# Antibody Fv design against a Pelagibacterium response regulator receiver domain-containing protein

Target sequence: MDVSAGMLAGKRVLVVEDEVMIAYDVAASLTEAGALVVGPCTTVEQAYTVAQTEEIDVALLDVDVAGREVFPVAEVLDRRRIAFMFYTGRPQRERLTADFAHAPVCTKPVRLETLVEALAVLARVPA

Starting Fv, with heavy (HC) and light (LC) chains each numbered sequentially: VH: QVQLQQWGAGLLKPSETLSLTCGVYGESLSGYIWSWVRQPPGKRLEWIGEIFYRQNPLYHPSLKSRVTISLDMSKNQFSLNLTSVTAADTAVYFCARSKILEGFGFHPWGQGTLVTVSS VL: DIQMTQSPSFVSASVGDRVTITCRASQGIGSLLAWYQQKPGKAPKLVIYAADNLQSGVPSRFSGSGSGTEFTLTISSLQPEDFATYYCQHFTLTTSFGQGTKLEIK

Predicted structure:
């Protein structure tokens, strides 16, 4: 599928997702679009460390990651001015509307092309 | 129903600073990309730049040294400053919003402000 | 930067005609393309987003298609209110617009 090739060329994309098949499919689609995938991170602890230390242009965050909520990671990304969006099966979370209304929320499932396009739009903002 | 209304001075002399403000009514600034676009008389639309809440603004490379786009969250407004104007900056200036998840595209737009730079 | 080239530059057509306008990107942009209608003295109006999605409130006679480098806007049965200039726009690492297609109604 060459139509989306290069949309994320050279962009470093953090993926935080504990479901292995979802993480794999997302990472494959991002790589096909030219992204350098950071992760996928499968725990909040791993993601927190990565979000603090790695070069990241944009991030895709599941809200529930291995029994923990991802919000500490989102807070780090906000402090670093790194754009992110949530990709979750449970979008009715008070913190999403209270503290993270500025971040898009995408409800699982969607086509992977939809995620790639949204991330490409978000990744336009310089770090 | 979201509406954008813009204001600012429309007649400038060379070397002055263009300053426009766009008021956003019916929703918060957070969660969307806010852009300035201009159209010189009889010519195509030209994107100037954009700002996303808590992110650094992104500017067209040809204007980057002269342009500043800012958000004012308390007034629910965003602004455009373009320094050192010349006759080439004469255009109708528009503010616009774009969404992220439903594709992109500018909707809605402000009503437009004609800015004329004359000596 | 990505250059957007529209064709034709002008269309003269009658009410009821089918009109097709094309837009070519100098490199692949996926589906990150929008179409706008602009009438004299007015702000542009979004018609199509993400290449083929009809914006809310836009008549169903408008449709978009294409991906990658070649895109089309089609008006299936031209109406008098469709007289306007139409622009395509990409939204990738930067943003730029095509040069426009002026549609005149006979």
């Amino acid at each position: 599928m060459d139509v989306s090739a290069g949309m994320l060329a050279g962009k470093r994309v953090l993926v935080v997702e504990d479901e292995v098949m979802i993480a794999y499919d997302v990472a494959a689609s991002l790589t096909e679009a030219g992204a350098l995938v950071v992760g996928p991170c499968t725990t909040v602890e791993q993601a927190y460390t990565v979000a603090q230390t790695e070069e990241i242009d944009v991030a895709l965050l599941d809200v529930d990651v291995a029994g923990r909520e991802v919000f500490p990671v989102a807070e780090v990304l906000d402090r670093r001015r790194i754009a992110f969006m949530f990709y979750t099966g449970r979008p009715q979370r008070e913190r999403l509307t209270a503290d993270f209304a500025h971040a898009p929320v995408c409800t699982k499932p969607v086509r992977l092309e939809t995620l790639v396009e949204a991330l490409a739009v978000l990744a336009r903002v310089p770090a | 129903q979201v509406q954008l209304q813009q204001w600012g001075a429309g007649l400038l002399k060379p070397s002055e600073t263009l300053s426009l403000t766009c008021g956003v009514y019916g929703e918060s600034l957070s969660g969307y990309i806010w852009s300035w676009v201009r159209q010189p008389p009889g010519k195509r639309l030209e994107w100037i730049g954009e700002i996303f809440y808590r992110q650094n603004p992104l500017y067209h490379p040809s204007l980057k040294s002269r342009v500043t786009i800012s958000l004012d969250m308390s007034k629910n407004q965003f602004s455009l400053n373009l320094t050192s104007v010349t006759a080439a900056d004469t255009a109708v200036y528009f503010c616009a919003r774009s969404k992220i998840l439903e594709g992109f595209g500018f909707h809605p737009w402000g009503q437009g402000t004609l800015v004329t730079v004359s000596s | 930067d990505i250059q957007m080239t529209q064709s034709p530059s002008f269309v003269s057509a009658s009410v009821g005609d089918r009109v097709t306008i094309t837009c070519r990107a100098s490199q692949g942009i996926g589906s990150l393309l929008a179409w706008y209608q602009q009438k004299p003295g007015k702000a542009p109006k979004l018609v199509i987003y993400a290449a083929d999605n009809l914006q809310s409130g836009v008549p169903s006679r408008f449709s978009g298609s294409g991906s990658g480098t070649e895109f089309t806007l089609t008006i299936s049965s031209l109406q008098p209110e469709d007289f306007a200039t139409y622009y395509c726009q990409h939204f990738t690492l930067t943003t730029s617009f095509g040069q426009g297609t002026k549609l005149e109604i006979k």

All structures here are computed models, and the binding outcomes are predictions drawn from them, not measurements.

## The loops facing target His102 and Pro104

With HC Phe52Tyr + LC Leu32Met, the modelled interface improves, and this variant becomes the baseline. HC Tyr52 keeps the ring packing against target Leu122 and adds a hydrogen bond to the backbone of target His102. LC Met32 covers target Met7 and Glu117, as leucine did. The added hydroxyl is a plausible source of the gain, though neither replacement is tested alone.

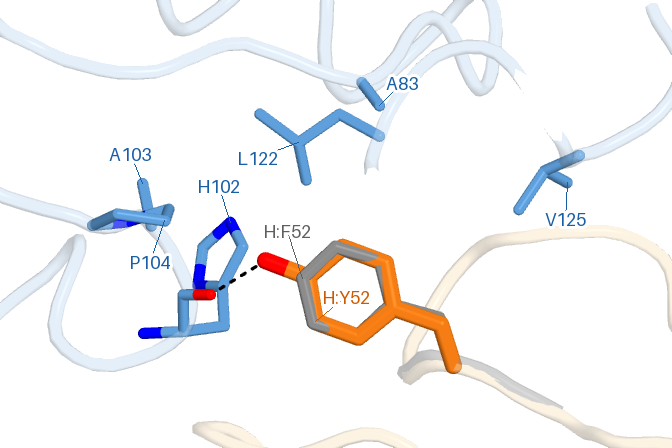
HC Phe52Tyr near target His102 and Leu122, with the old side chain gray, the new one orange and target residues blue. Throughout, dashed lines are the polar contacts of just the one model drawn; the text follows the consensus of the predictions, so the two can differ.

HC Tyr53Arg + HC Asn56His + HC Leu101Val gives a poorer predicted binder. HC Arg53 gains a salt bridge to target Asp78, and HC His56 engages target Pro126 and Ala127. However, HC Val101 only grazes target Pro104 and Ala118, where leucine packed. Lost hydrophobic contact may outweigh the polar gains.

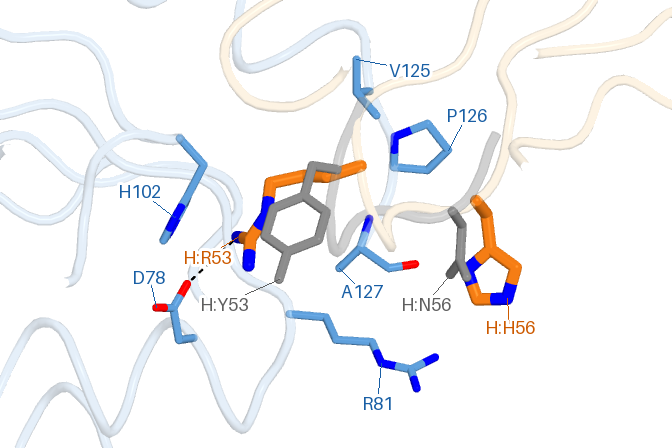
HC Asn56His + HC Tyr53Arg near target Asp78, His102, Pro126 and Ala127.

HC Leu101Ile leaves predicted affinity about the same, so leucine stays. Isoleucine keeps target Pro104 and trades Ala118 for Met85, Val105 and Cys106. This surface seems to accept either shape of a similarly sized aliphatic side chain.

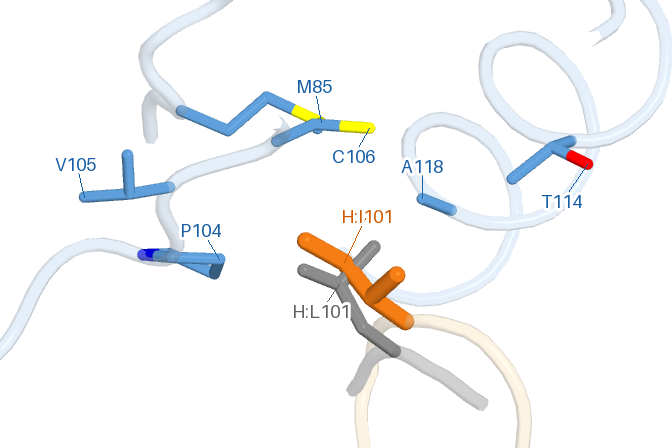
HC Leu101Ile near target Met85, Pro104, Cys106 and Ala118.

## The target's C-terminal stretch and its neighbours

LC Leu93Ile is level with the baseline by the score and is not kept. Both residues hydrogen-bond to target Arg124 through their backbone, which need not depend on side-chain branching.

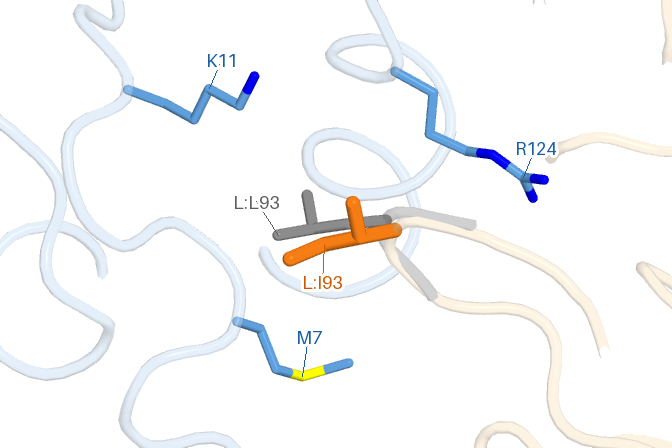
LC Leu93Ile near target Met7, Lys11 and Arg124.

The modelled interface is also essentially unchanged by HC Asn56Leu + LC Thr92Tyr + LC Thr94Ser, and the baseline stands. HC Leu56 packs against target Arg81, while LC Tyr92 exchanges a backbone bond to target Arg124 for contacts with Gly6 and Met7. LC Phe91 loses its packing on target Val121 and Arg124, so gains and losses may cancel.

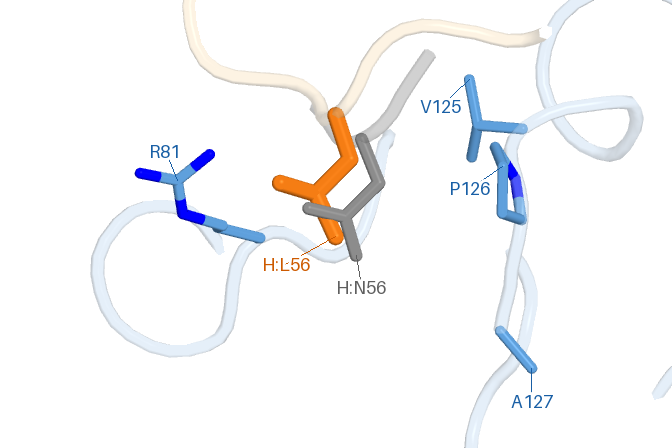
HC Asn56Leu near target Arg81, Val125 and Pro126.

HC Gln55Val + HC Pro57Trp is predicted to destabilize the complex. Glutamine bonded to the backbone of target Arg81 and lay against Ala83 and Val125, whereas valine reaches only Ala83. HC Trp57, like proline, hardly meets target Pro126, so its bulk appears to offer no compensation.

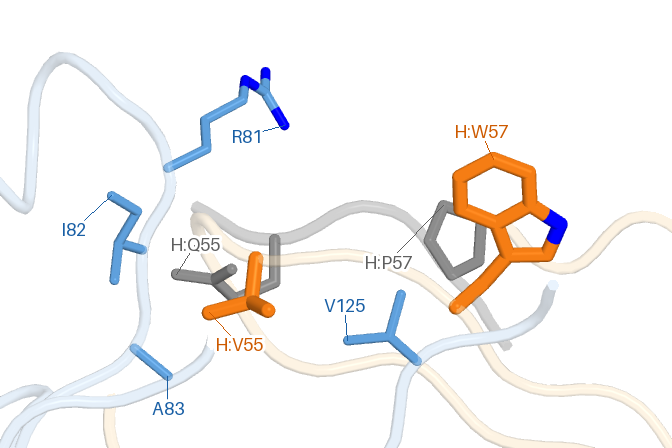
HC Gln55Val + HC Pro57Trp near target Arg81, Ala83 and Val125.

## The hydrophobic patch around target Val121

With HC Ile100Phe + LC Phe91Leu + LC Thr94Gly, the modelled interface deteriorates sharply. No reliable binding pose emerges. In the baseline, HC Ile100 sits against target Pro104, Ala118, Val121 and Leu122, with LC Phe91 on target Val121 and Arg124, so these replacements alter the same patch from both chains.

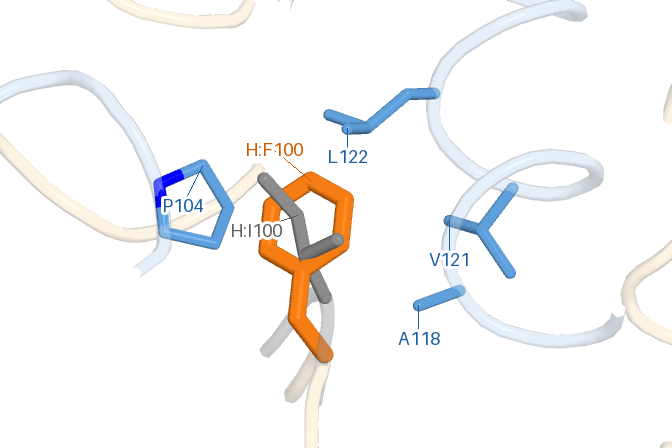
HC Ile100Phe near target Pro104, Ala118, Val121 and Leu122.

HC Ile100Phe alone is also a far poorer predicted binder. The model again cannot place the antibody with confidence, so this replacement is enough to account for the previous loss. The patch probably fits a branched aliphatic group too closely to admit a rigid ring.

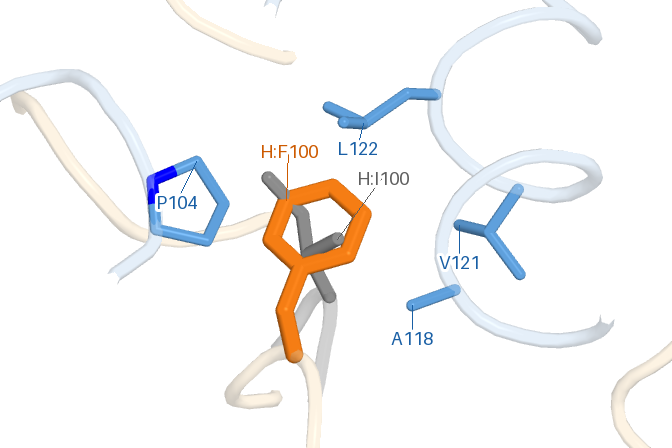
HC Ile100Phe, as a single replacement, near target Pro104, Ala118, Val121 and Leu122.

## The surface at target Arg81 and the light-chain flank

HC Gln55Tyr raises predicted affinity and is carried into the baseline. The hydrogen bond to the backbone of target Arg81 goes, but the ring packs across Arg81, Ile82, Ala83 and Val125. A broad aromatic face seems to suit this largely nonpolar surface better than an amide does. LC Leu93 also swaps its bond to target Arg124 for packing on Lys11 and Ala123.

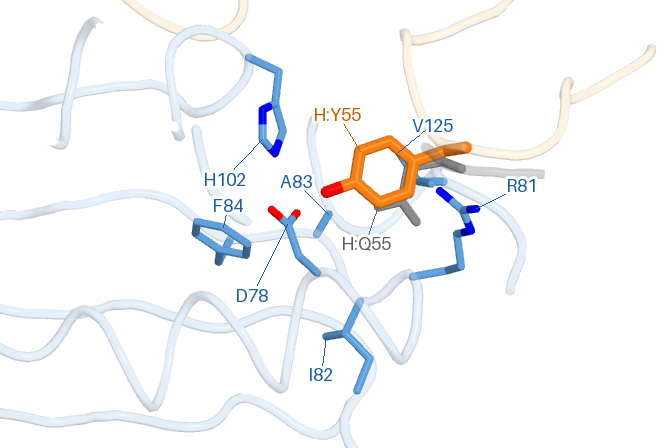
HC Gln55Tyr near target Arg81, Ile82, Ala83 and Val125.

LC Gly28Phe + LC Ser31Tyr + LC Phe91Trp is inferior by the score. Where the old residues made only glancing contact, LC Phe28 packs on target Val3 and Ala5, LC Tyr31 reaches target Val3 and the Glu113 backbone, and LC Trp91 lies on target Arg124. LC Leu93 loses target Ala123, but the contacts do not clearly explain the decline.

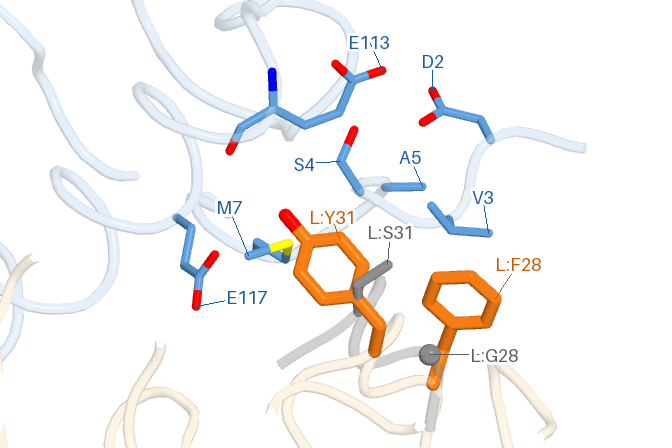
LC Ser31Tyr + LC Gly28Phe near target Val3, Ala5 and Glu113.

Predicted affinity is lower for HC Leu58Tyr + LC Phe91Glu. HC Tyr58 covers target Arg124 and Pro126 as leucine did, and LC Glu91 packs on target Arg124 without forming a salt bridge. An unpaired charge at the interface may be costly, and LC Leu93 also loses target Lys11 and Ala123.

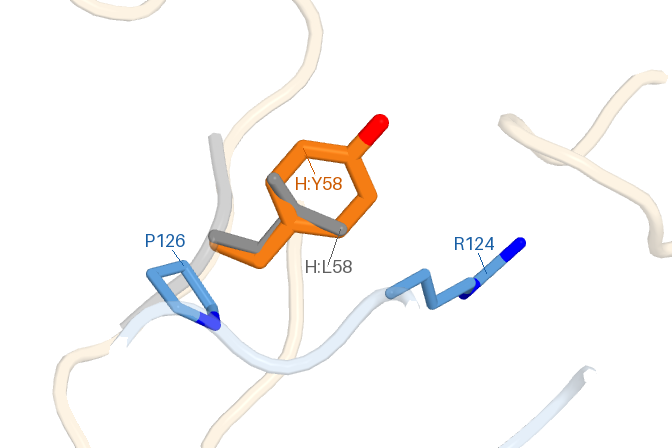
HC Leu58Tyr near target Arg124 and Pro126.

## Contacts around target Pro104, Arg124 and Val3

HC Ser30Ala + HC Leu101Gly is predicted to destabilize the complex severely. HC Ala30 gains packing on target Ala101, but glycine cannot cover target Pro104, Cys106 and Ala118 as leucine did. The pose shifts, and HC Tyr55 leaves target Arg81 and Ile82. This fits the earlier hints that HC position 101 needs hydrophobic bulk.

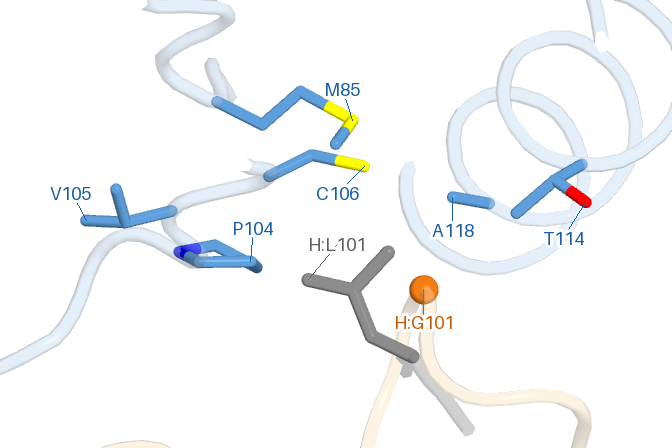
HC Leu101Gly near target Pro104, Cys106 and Ala118.

HC Glu50Asp + HC Arg54Lys + LC Thr95Ala yields a better predicted binder and becomes the baseline. The shorter HC Asp50 preserves the salt bridge to target Arg124. HC Lys54 keeps its backbone bond to target Arg81 but lacks arginine's contacts with target Asp78 and His102. LC Ala95 gives up a hydrogen bond to target Arg124, while LC Leu93 now bonds to and packs on that arginine. A better fit around target Arg124 is possible, but no single replacement can be credited.

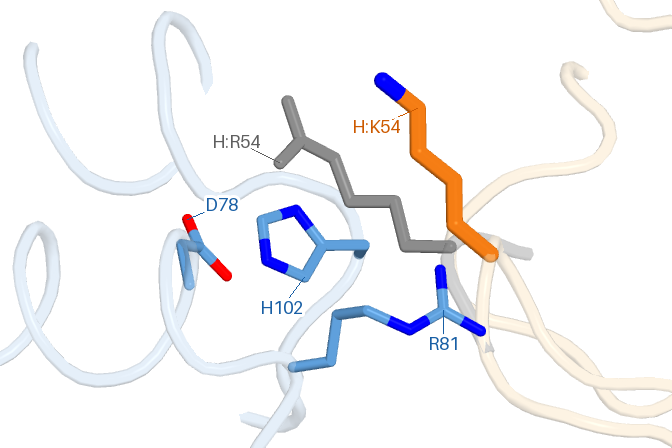
HC Arg54Lys near target Asp78, Arg81 and His102.

HC Ile33Val + HC Tyr52Gln + HC Leu101Asn is far inferior by the score. With no dependable pose, the new contacts are unknown. The variant removes the ring against target Leu122 and puts an amide in place of the leucine on target Pro104 and Cys106, so lost nonpolar packing is a likely cause.

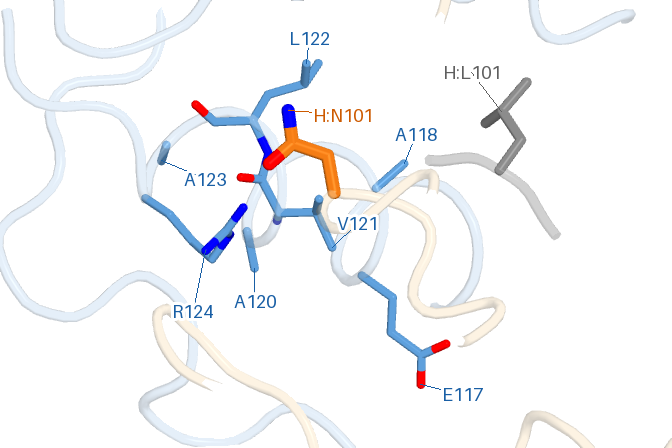
HC Leu101Asn, with the variant laid onto the baseline's pose, shown with target Ala118, Val121 and Leu122.

Under HC Asp50Tyr + HC Tyr55Leu + LC Phe91Ser, predicted affinity falls steeply. HC Tyr50 cannot form the salt bridge to target Arg124, and LC Ser91 no longer packs against it. HC Leu55 retains target Arg81 and Val125 but misses Ile82 and Ala83. Stripping target Arg124 of its partners probably matters, though the effects cannot be separated.

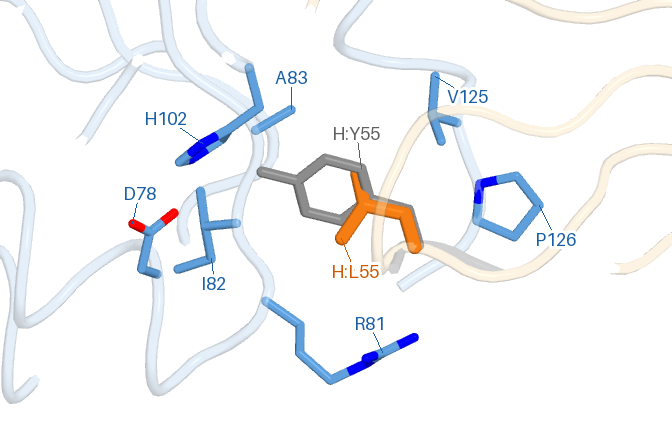
HC Tyr55Leu near target Arg81, Ile82, Ala83 and Val125.

The modelled interface deteriorates with HC Lys54Arg + HC Tyr55Arg. HC Arg54 recovers the salt bridge to target Asp78 and the packing on His102. HC Arg55 bonds to the backbones of target Arg81 and Val125 but no longer packs on Arg81 or Ile82. These polar gains apparently do not make up for the ring.

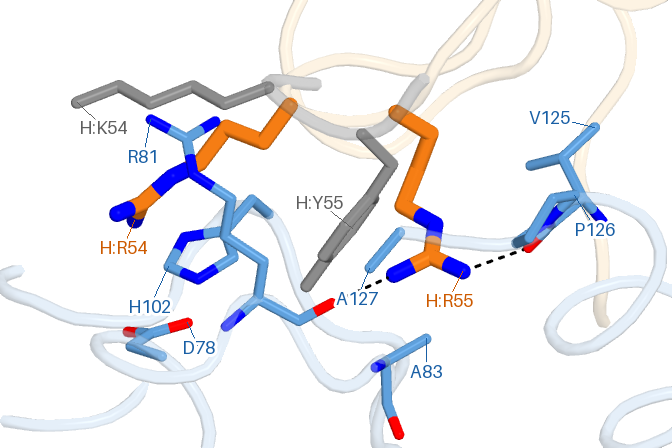
HC Tyr55Arg + HC Lys54Arg near target Asp78, Arg81, His102 and Val125.

LC Gly30Phe makes a much poorer predicted binder. Phenylalanine packs against target Val3, Ser4, Met7, Val116 and Glu117, but glycine's backbone-to-backbone hydrogen bond with target Val3 disappears. That close approach may depend on having no side chain here.

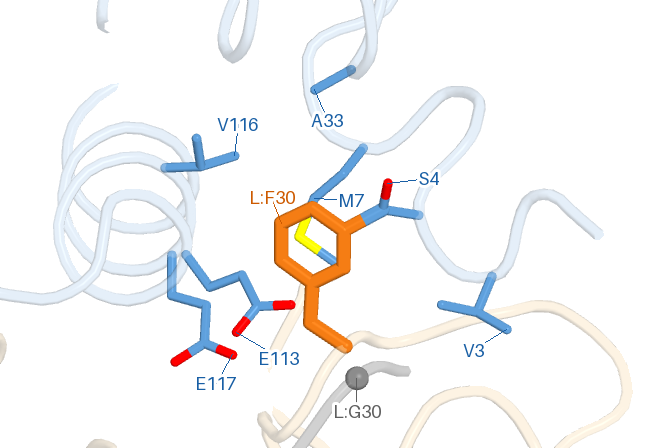
LC Gly30Phe near target Val3, Ser4, Met7, Val116 and Glu117.

## The whole interface

The best design carries HC Glu50Asp + HC Phe52Tyr + HC Arg54Lys + HC Gln55Tyr + LC Leu32Met + LC Thr95Ala. It is a far better predicted binder than the starting Fv, with a confidently modelled interface.

Final sequence: VH: QVQLQQWGAGLLKPSETLSLTCGVYGESLSGYIWSWVRQPPGKRLEWIGDIYYKYNPLYHPSLKSRVTISLDMSKNQFSLNLTSVTAADTAVYFCARSKILEGFGFHPWGQGTLVTVSS VL: DIQMTQSPSFVSASVGDRVTITCRASQGIGSMLAWYQQKPGKAPKLVIYAADNLQSGVPSRFSGSGSGTEFTLTISSLQPEDFATYYCQHFTLTASFGQGTKLEIK

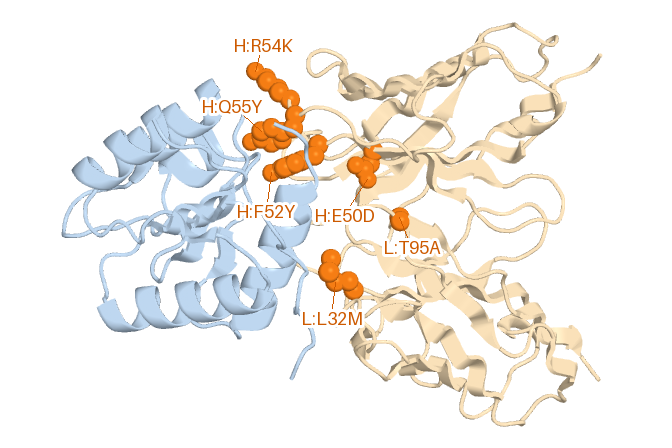
The final complex, with the target pale blue, the binder pale orange and side chains that differ from the start as orange spheres.

The predictions favor closely fitted aliphatic residues on the target patch formed by Pro104, Ala118, Val121 and Leu122: isoleucine at HC 100, and leucine or isoleucine at HC 101. Tyrosine suits HC 52, between target Leu122 and the His102 backbone, and HC 55, across target Arg81 to Ala83 and Val125. Target Arg124 is best served by an acid at HC 50, with LC Phe91 and LC Leu93 alongside, while a salt bridge to target Asp78 appears dispensable. LC Gly30 keeps the backbone bond to target Val3.

The clearest things to avoid are phenylalanine at HC 100 or LC 30, each very costly alone in the models. Combined variants also argue against small or polar residues at HC 101, losing the acid at HC 50, and adding aromatic bulk to the light chain merely to gain contacts.